# Side-chain substitutions in an antibody Fv against an actinomycete nitroreductase

This site on a nitroreductase from Actinomycetes asks a binder to cover two kinds of surface at once. Exposed leucines and aromatic rings need nonpolar partners, while the neighboring loops present charged side chains and open backbone groups, which are costly to bury without hydrogen bonds. All structures described here, and all gains, losses and neutral effects, are estimated by computation and not measured.

Target sequence: MTSIGARALRTRWFVRSPIPLFRAGLGFLFGGRLLLLQHTGRKSGEPRYVALETVERPDLNRVIIASGFGRSSQWFRNLQADPRCRVWIGFDRDRPATARVLTPQESVAVLDRYRREHPKAYAELAGVIEESTGLPIDQIPYLELTLDR

Starting Fv: VH: DVQLQESGPSLVKPSQTLSLTCSVTGDSISSDAWSWIRKFPGNRLEYMGYVFSKRIIYYNPSLKSRISITRDTSKNQYYLDLNSVTTEDTATYYCANGRLDYWGQGTLVTVSA VL: DIVLTQSPATLSVTPGNSVSLSCRASQSVQYFLHWYQQKSHESPRLLIKFVSQLMSGIPSRFSGSGSGTDFTLSINSVETEDFGMYFCQQSYDQPFTFGGGTKLEIK

Numbering is sequential along each chain. Binder residues carry the label VH or VL, and unlabeled residues belong to the target. In the starting model, VH covers the hydrophobic stretch around target L21, L26, F28 and L29, while VL reaches target G32, R33, L60, F91 and H118. Each candidate is compared with the parent sequence, meaning the best design up to that point.

## VL Q30->N and VL F32->Y

Together, VL Q30->N and VL F32->Y are expected to leave affinity about the same. In CDR-L1, VL Q30 only grazes target E56 and R57, whereas the shorter asparagine rests against R57. VL F32 lies on target G31 and G32, and the tyrosine keeps G32 while hydrogen bonding to R57. VL F50 also gains contact with target L60. The new interactions may merely offset the loss of G31 and the cost of desolvating polar groups. Neither substitution is kept.

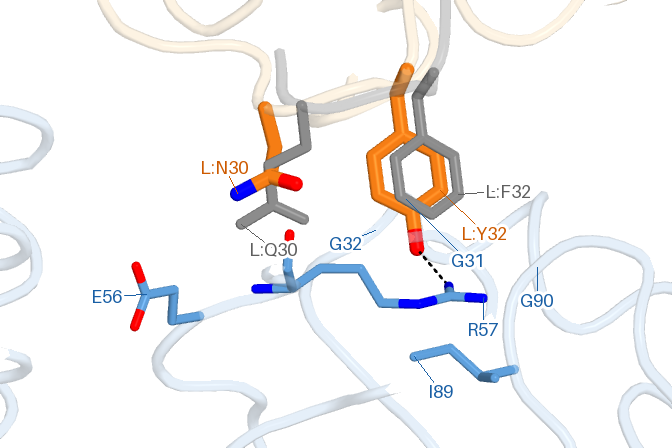
VL F32->Y and VL Q30->N near target G31, G32, E56 and R57, with old side chains in gray, new ones in orange and target residues in blue. Throughout, dashed lines are the polar contacts of just the one model drawn; the text goes by what most predictions agree on, which may be fewer bonds.

## VH D32->Y and VL F96->I

The candidate with VH D32->Y and VL F96->I is predicted to bind worse. In the parent sequence, VH D32 in CDR-H1 lies at the edge of target L26, and VL F96 in CDR-L3 sits against L29. Isoleucine may cover that leucine less well than a ring does, but the candidate has no reliable bound model, and the two effects cannot be separated.

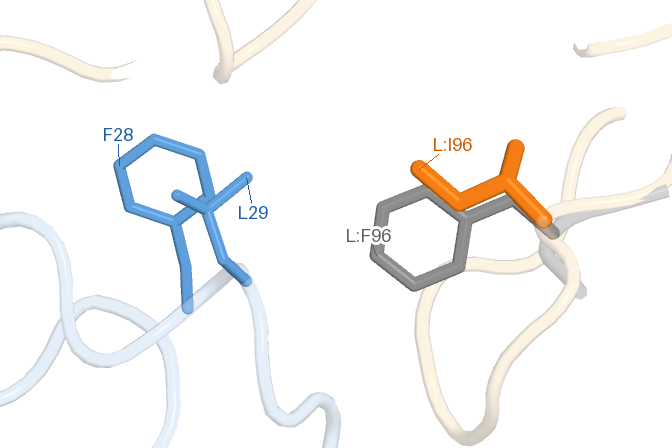
VL F96->I beside target F28 and L29, with the candidate overlaid on the parent's pose.

## VH D32->G

On its own, VH D32->G is expected to hurt binding. The aspartate hardly reaches target L26, and the candidate cannot be placed with confidence, so contacts do not explain the loss. One possibility is that aspartate supports the shape of CDR-H1, which glycine would loosen.

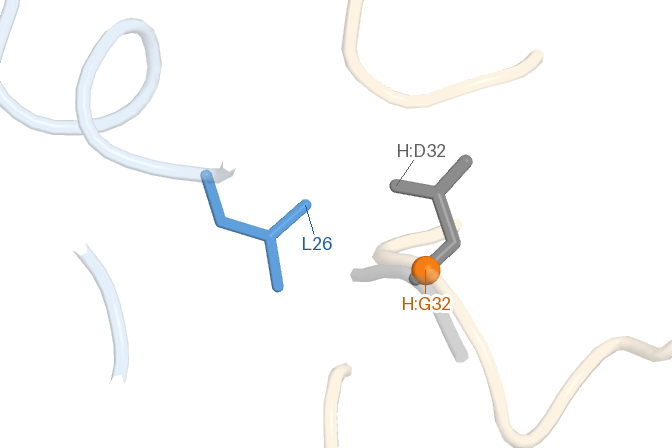
VH D32->G next to target L26.

## VL Q30->L

VL Q30->L gives a poorer predicted binder. Leucine replaces an amide at the fringe of target E56 and R57, and its own position is uncertain. A purely aliphatic side chain plausibly suits this charged loop poorly, since it offers no hydrogen bonds in return for the water it displaces.

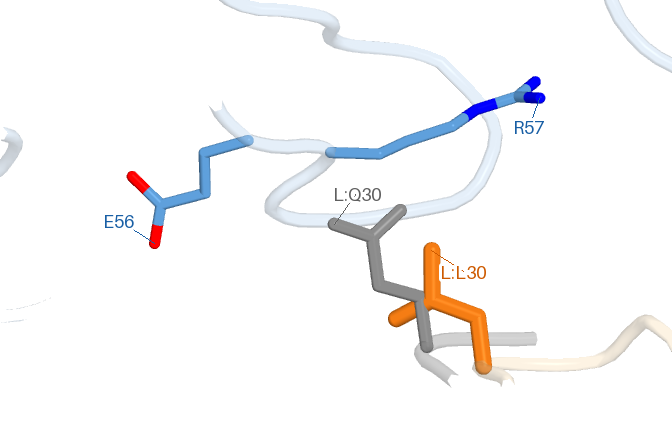
VL Q30->L beside target E56 and R57.

## VH D32->K and VH G98->Y

Combining VH D32->K with VH G98->Y is expected to reduce affinity. The first substitution reverses a charge near target L26. The second puts a large ring in CDR-H3, where glycine just brushes target F28 and L29. No dependable pose emerges, and charge reversal, crowding or both could be responsible.

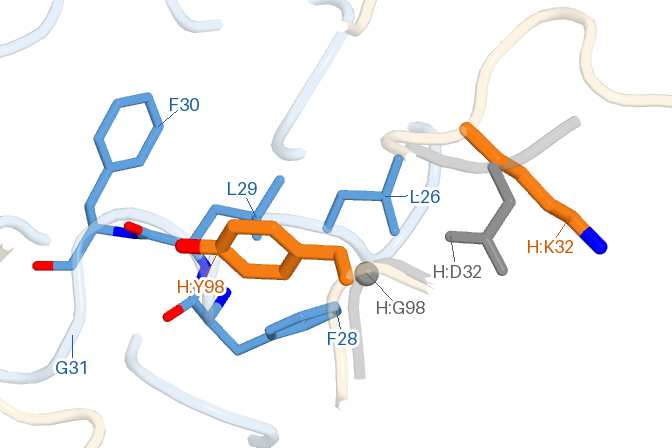
VH G98->Y and VH D32->K overlaid on the parent's pose, near target L26, F28 and L29.

## VH R55->I and VH G98->L

With VH R55->I and VH G98->L, the Fv is predicted to bind worse. VH R55 in CDR-H2 originally lies against target R16, and VH G98 is close to F28 and L29. Removing a like-charge pairing and offering leucine to a hydrophobic patch both look chemically reasonable, yet the resulting complex is poorly defined. The leucine may lack room, although this pair does not isolate it.

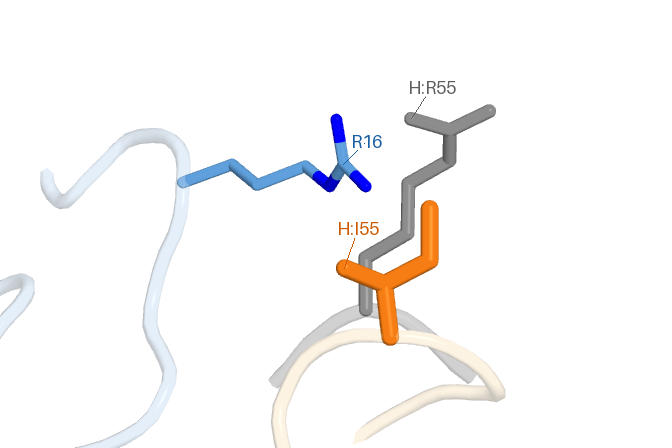
VH R55->I near target R16, superimposed on the parent's pose.

## VH R55->K and VL Y31->W

The pair VH R55->K and VL Y31->W is predicted to bind about as well as the parent sequence. Both substitutions conserve character: a cation replaces the one against target R16, and an aromatic ring replaces the one on target L60. That may account for the tolerance, but the new contacts cannot be assigned reliably. The parent sequence stays unchanged.

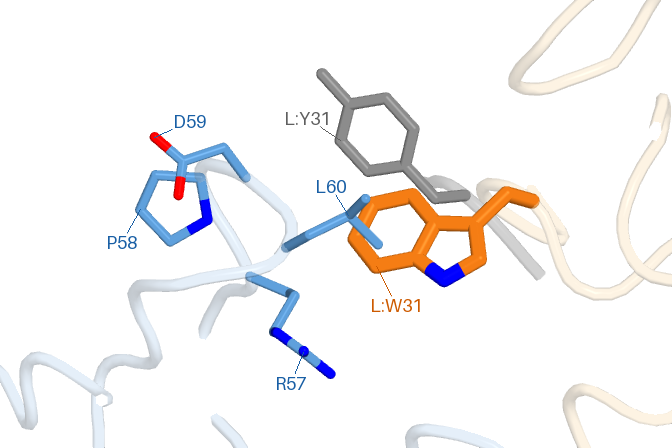
VL Y31->W beside target R57, P58, D59 and L60.

## VH G98->I

VH G98->I alone is expected to hurt binding. The glycine's marginal contact with target F28 and L29 gives way to an uncertain pose. Here a loss can be assigned to this position, in line with the paired candidates carrying tyrosine or leucine. CDR-H3 probably needs either the small size of glycine or its backbone freedom.

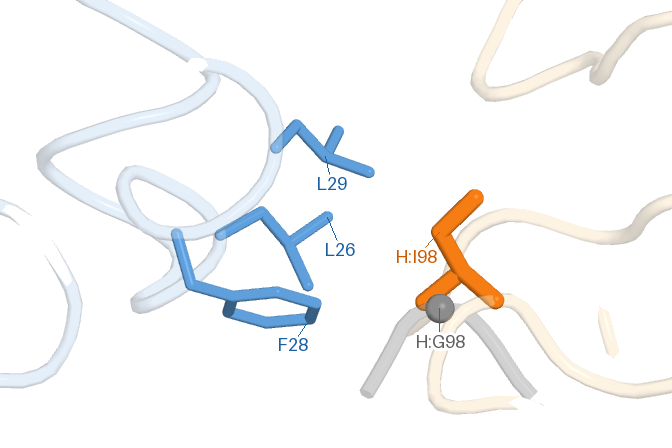
VH G98->I near target L26, F28 and L29.

## VH D32->T

The VH D32->T candidate is a poorer predicted binder. Threonine is polar and similar in size to aspartate, but it is uncharged and branched, and it yields no trustworthy model near target L26. Every replacement tried here accompanies a predicted loss, with glycine and threonine tested alone. This suggests a role for aspartate that its slight target contact does not reveal.

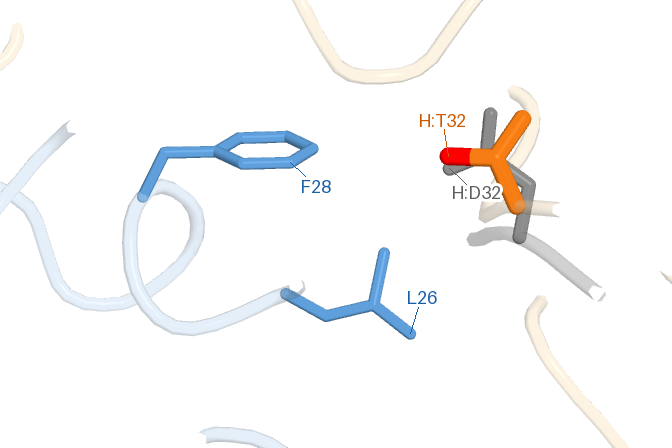
VH D32->T beside target L26 and F28.

## VL Q30->Y

VL Q30->Y is expected to enhance affinity. Where glutamine only skims target E56 and R57, tyrosine packs against both and against H118. It also hydrogen bonds to H118 and to the backbone of target V55. Nearby, VL Q27 gains packing on H118, and contact with target G31 passes from VL F32 to VL F96.

The ring appears to provide a broad surface for the target's side chains while holding a hydroxyl within reach of polar partners, a combination that neither leucine nor asparagine offers. This candidate becomes the parent sequence.

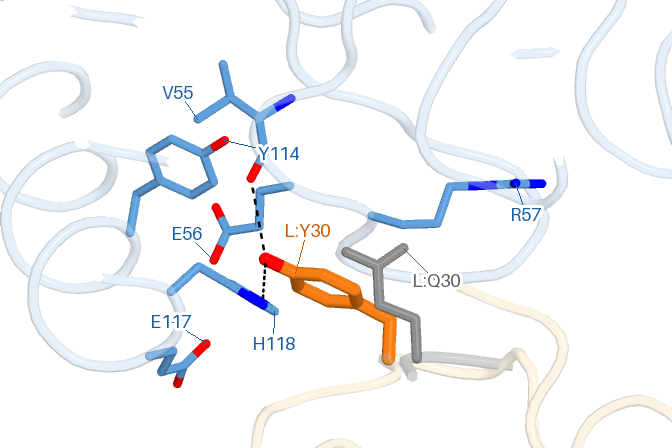
VL Q30->Y among target V55, E56, R57 and H118.

## VL Y30->S

VL Y30->S is expected to reduce affinity. Serine retains a hydroxyl but is probably too short to bridge target V55 and H118, and it has no ring to lay against E56 and R57. Although its pose is unresolved, the result suggests that reach and packing matter alongside polarity. Tyrosine is retained.

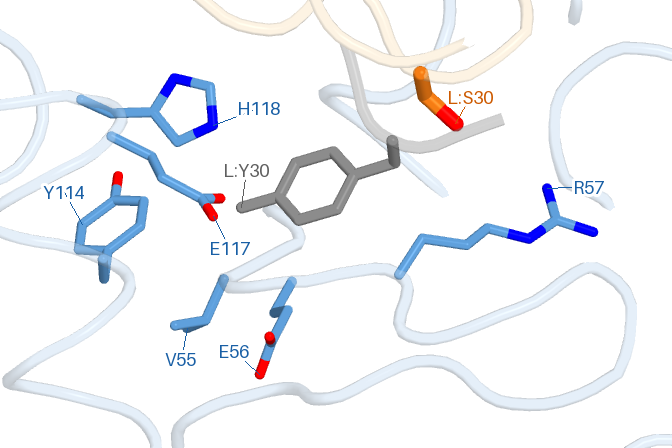
VL Y30->S among target V55, E56, R57 and H118.

## VH F52->V

The candidate carrying VH F52->V is predicted to bind better. At this CDR-H2 position, both phenylalanine and valine contact target L26, and across the interface VL F32 regains target G31. The smaller hydrophobic group may let the Fv settle more comfortably, though the local contacts give no clear explanation. The substitution is carried forward.

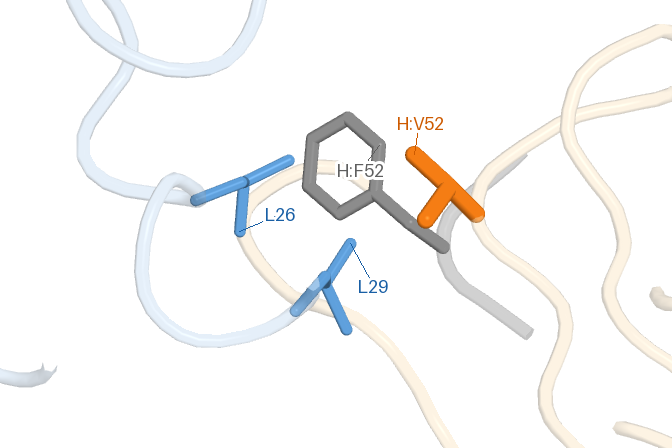
VH F52->V near target L26 and L29.

## VH R99->K

VH R99->K is expected to help binding. In CDR-H3, arginine lies against target F28 and F91 and hydrogen bonds to the backbone of G25. Lysine keeps the aromatic contacts and the positive charge but gives up the hydrogen bond, which therefore seems dispensable. Its slimmer end may fit more easily beside the rings, but the contacts alone do not account for the gain. Lysine joins the parent sequence.

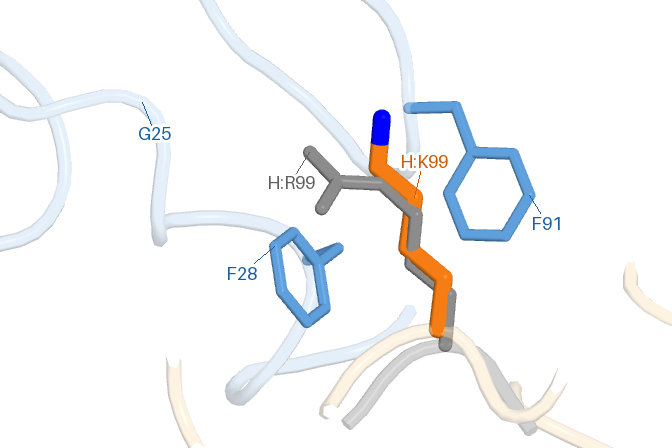
VH R99->K with target G25, F28 and F91.

## VL Y31->Q and VL S91->A

Together, VL Y31->Q and VL S91->A make a better predicted binder. Glutamine preserves the tyrosine's packing on target D59 and L60 and adds a hydrogen bond to the backbone of R57. In CDR-L3, the main-chain hydrogen bond between VL S91 and target G32 disappears, leaving alanine only loosely in touch with G31 and G32. A flexible amide meeting exposed backbone is a plausible source of the gain, but neither substitution is tested alone. Both are carried forward.

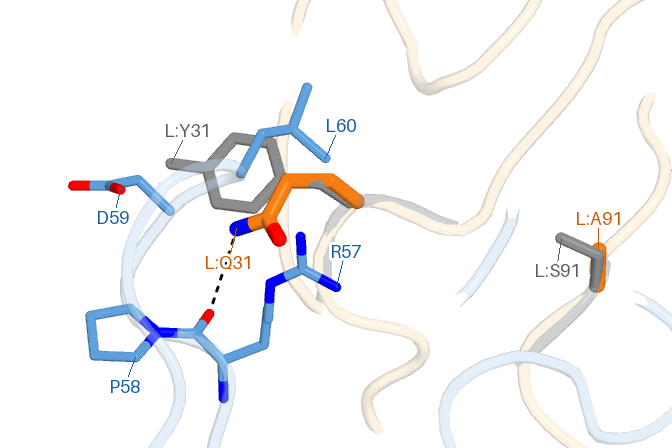
VL Y31->Q and VL S91->A, shown with target R57, P58, D59 and L60.

## VL A91->L

VL A91->L is expected to be roughly neutral. The main-chain hydrogen bond to target G32, absent with alanine, returns, and VL H34 gains contact with target F91. These additions bring no clear predicted benefit, which suggests that this bond contributes little or that accommodating leucine has a matching cost. Alanine stays.

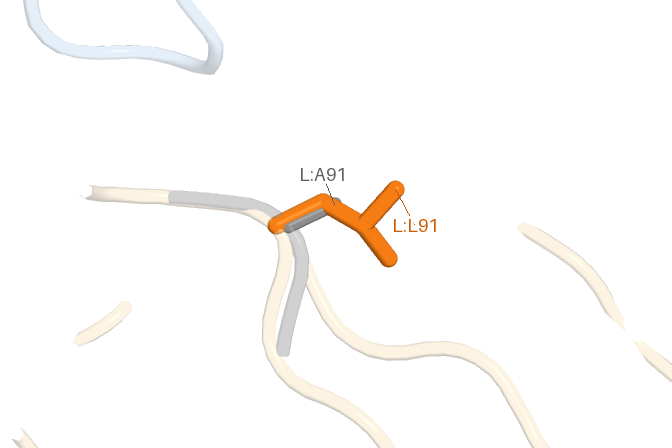
VL A91->L, with no target residue near enough to be drawn.

## The resulting Fv and the preferences of the site

The best design combines VH F52->V and VH R99->K with VL Q30->Y, VL Y31->Q and VL S91->A. It is predicted to bind far better than the starting Fv, and its interface is modeled with confidence.

Final Fv: VH: DVQLQESGPSLVKPSQTLSLTCSVTGDSISSDAWSWIRKFPGNRLEYMGYVVSKRIIYYNPSLKSRISITRDTSKNQYYLDLNSVTTEDTATYYCANGKLDYWGQGTLVTVSA VL: DIVLTQSPATLSVTPGNSVSLSCRASQSVYQFLHWYQQKSHESPRLLIKFVSQLMSGIPSRFSGSGSGTDFTLSINSVETEDFGMYFCQQAYDQPFTFGGGTKLEIK

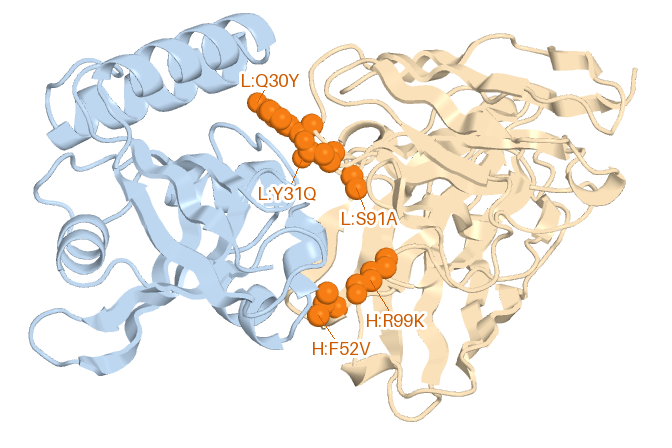
The whole final complex, with the target in pale blue, the binder in pale orange and side chains that differ from the start as orange spheres.

On the polar side of the site, the predictions favor side chains that both pack and hydrogen bond to the target's backbone. The clearest case is VL Y30, which spans target V55 and H118. VL Q31, favored in combination with VL A91, plays a similar part at target R57. VL Y92 and VL Q94 also bond to target backbone, and VL D93 forms a salt bridge with R33, although these three positions are untested.

On the hydrophobic side, the predictions favor a compact nonpolar VH V52 against target L26, and VH K99 against F28 and F91. VH Y50 covers target L29, and VL F50 covers L60 and F91. The predictions argue against replacing VH D32, adding bulk at VH G98, or placing a short or purely aliphatic side chain at VL position 30.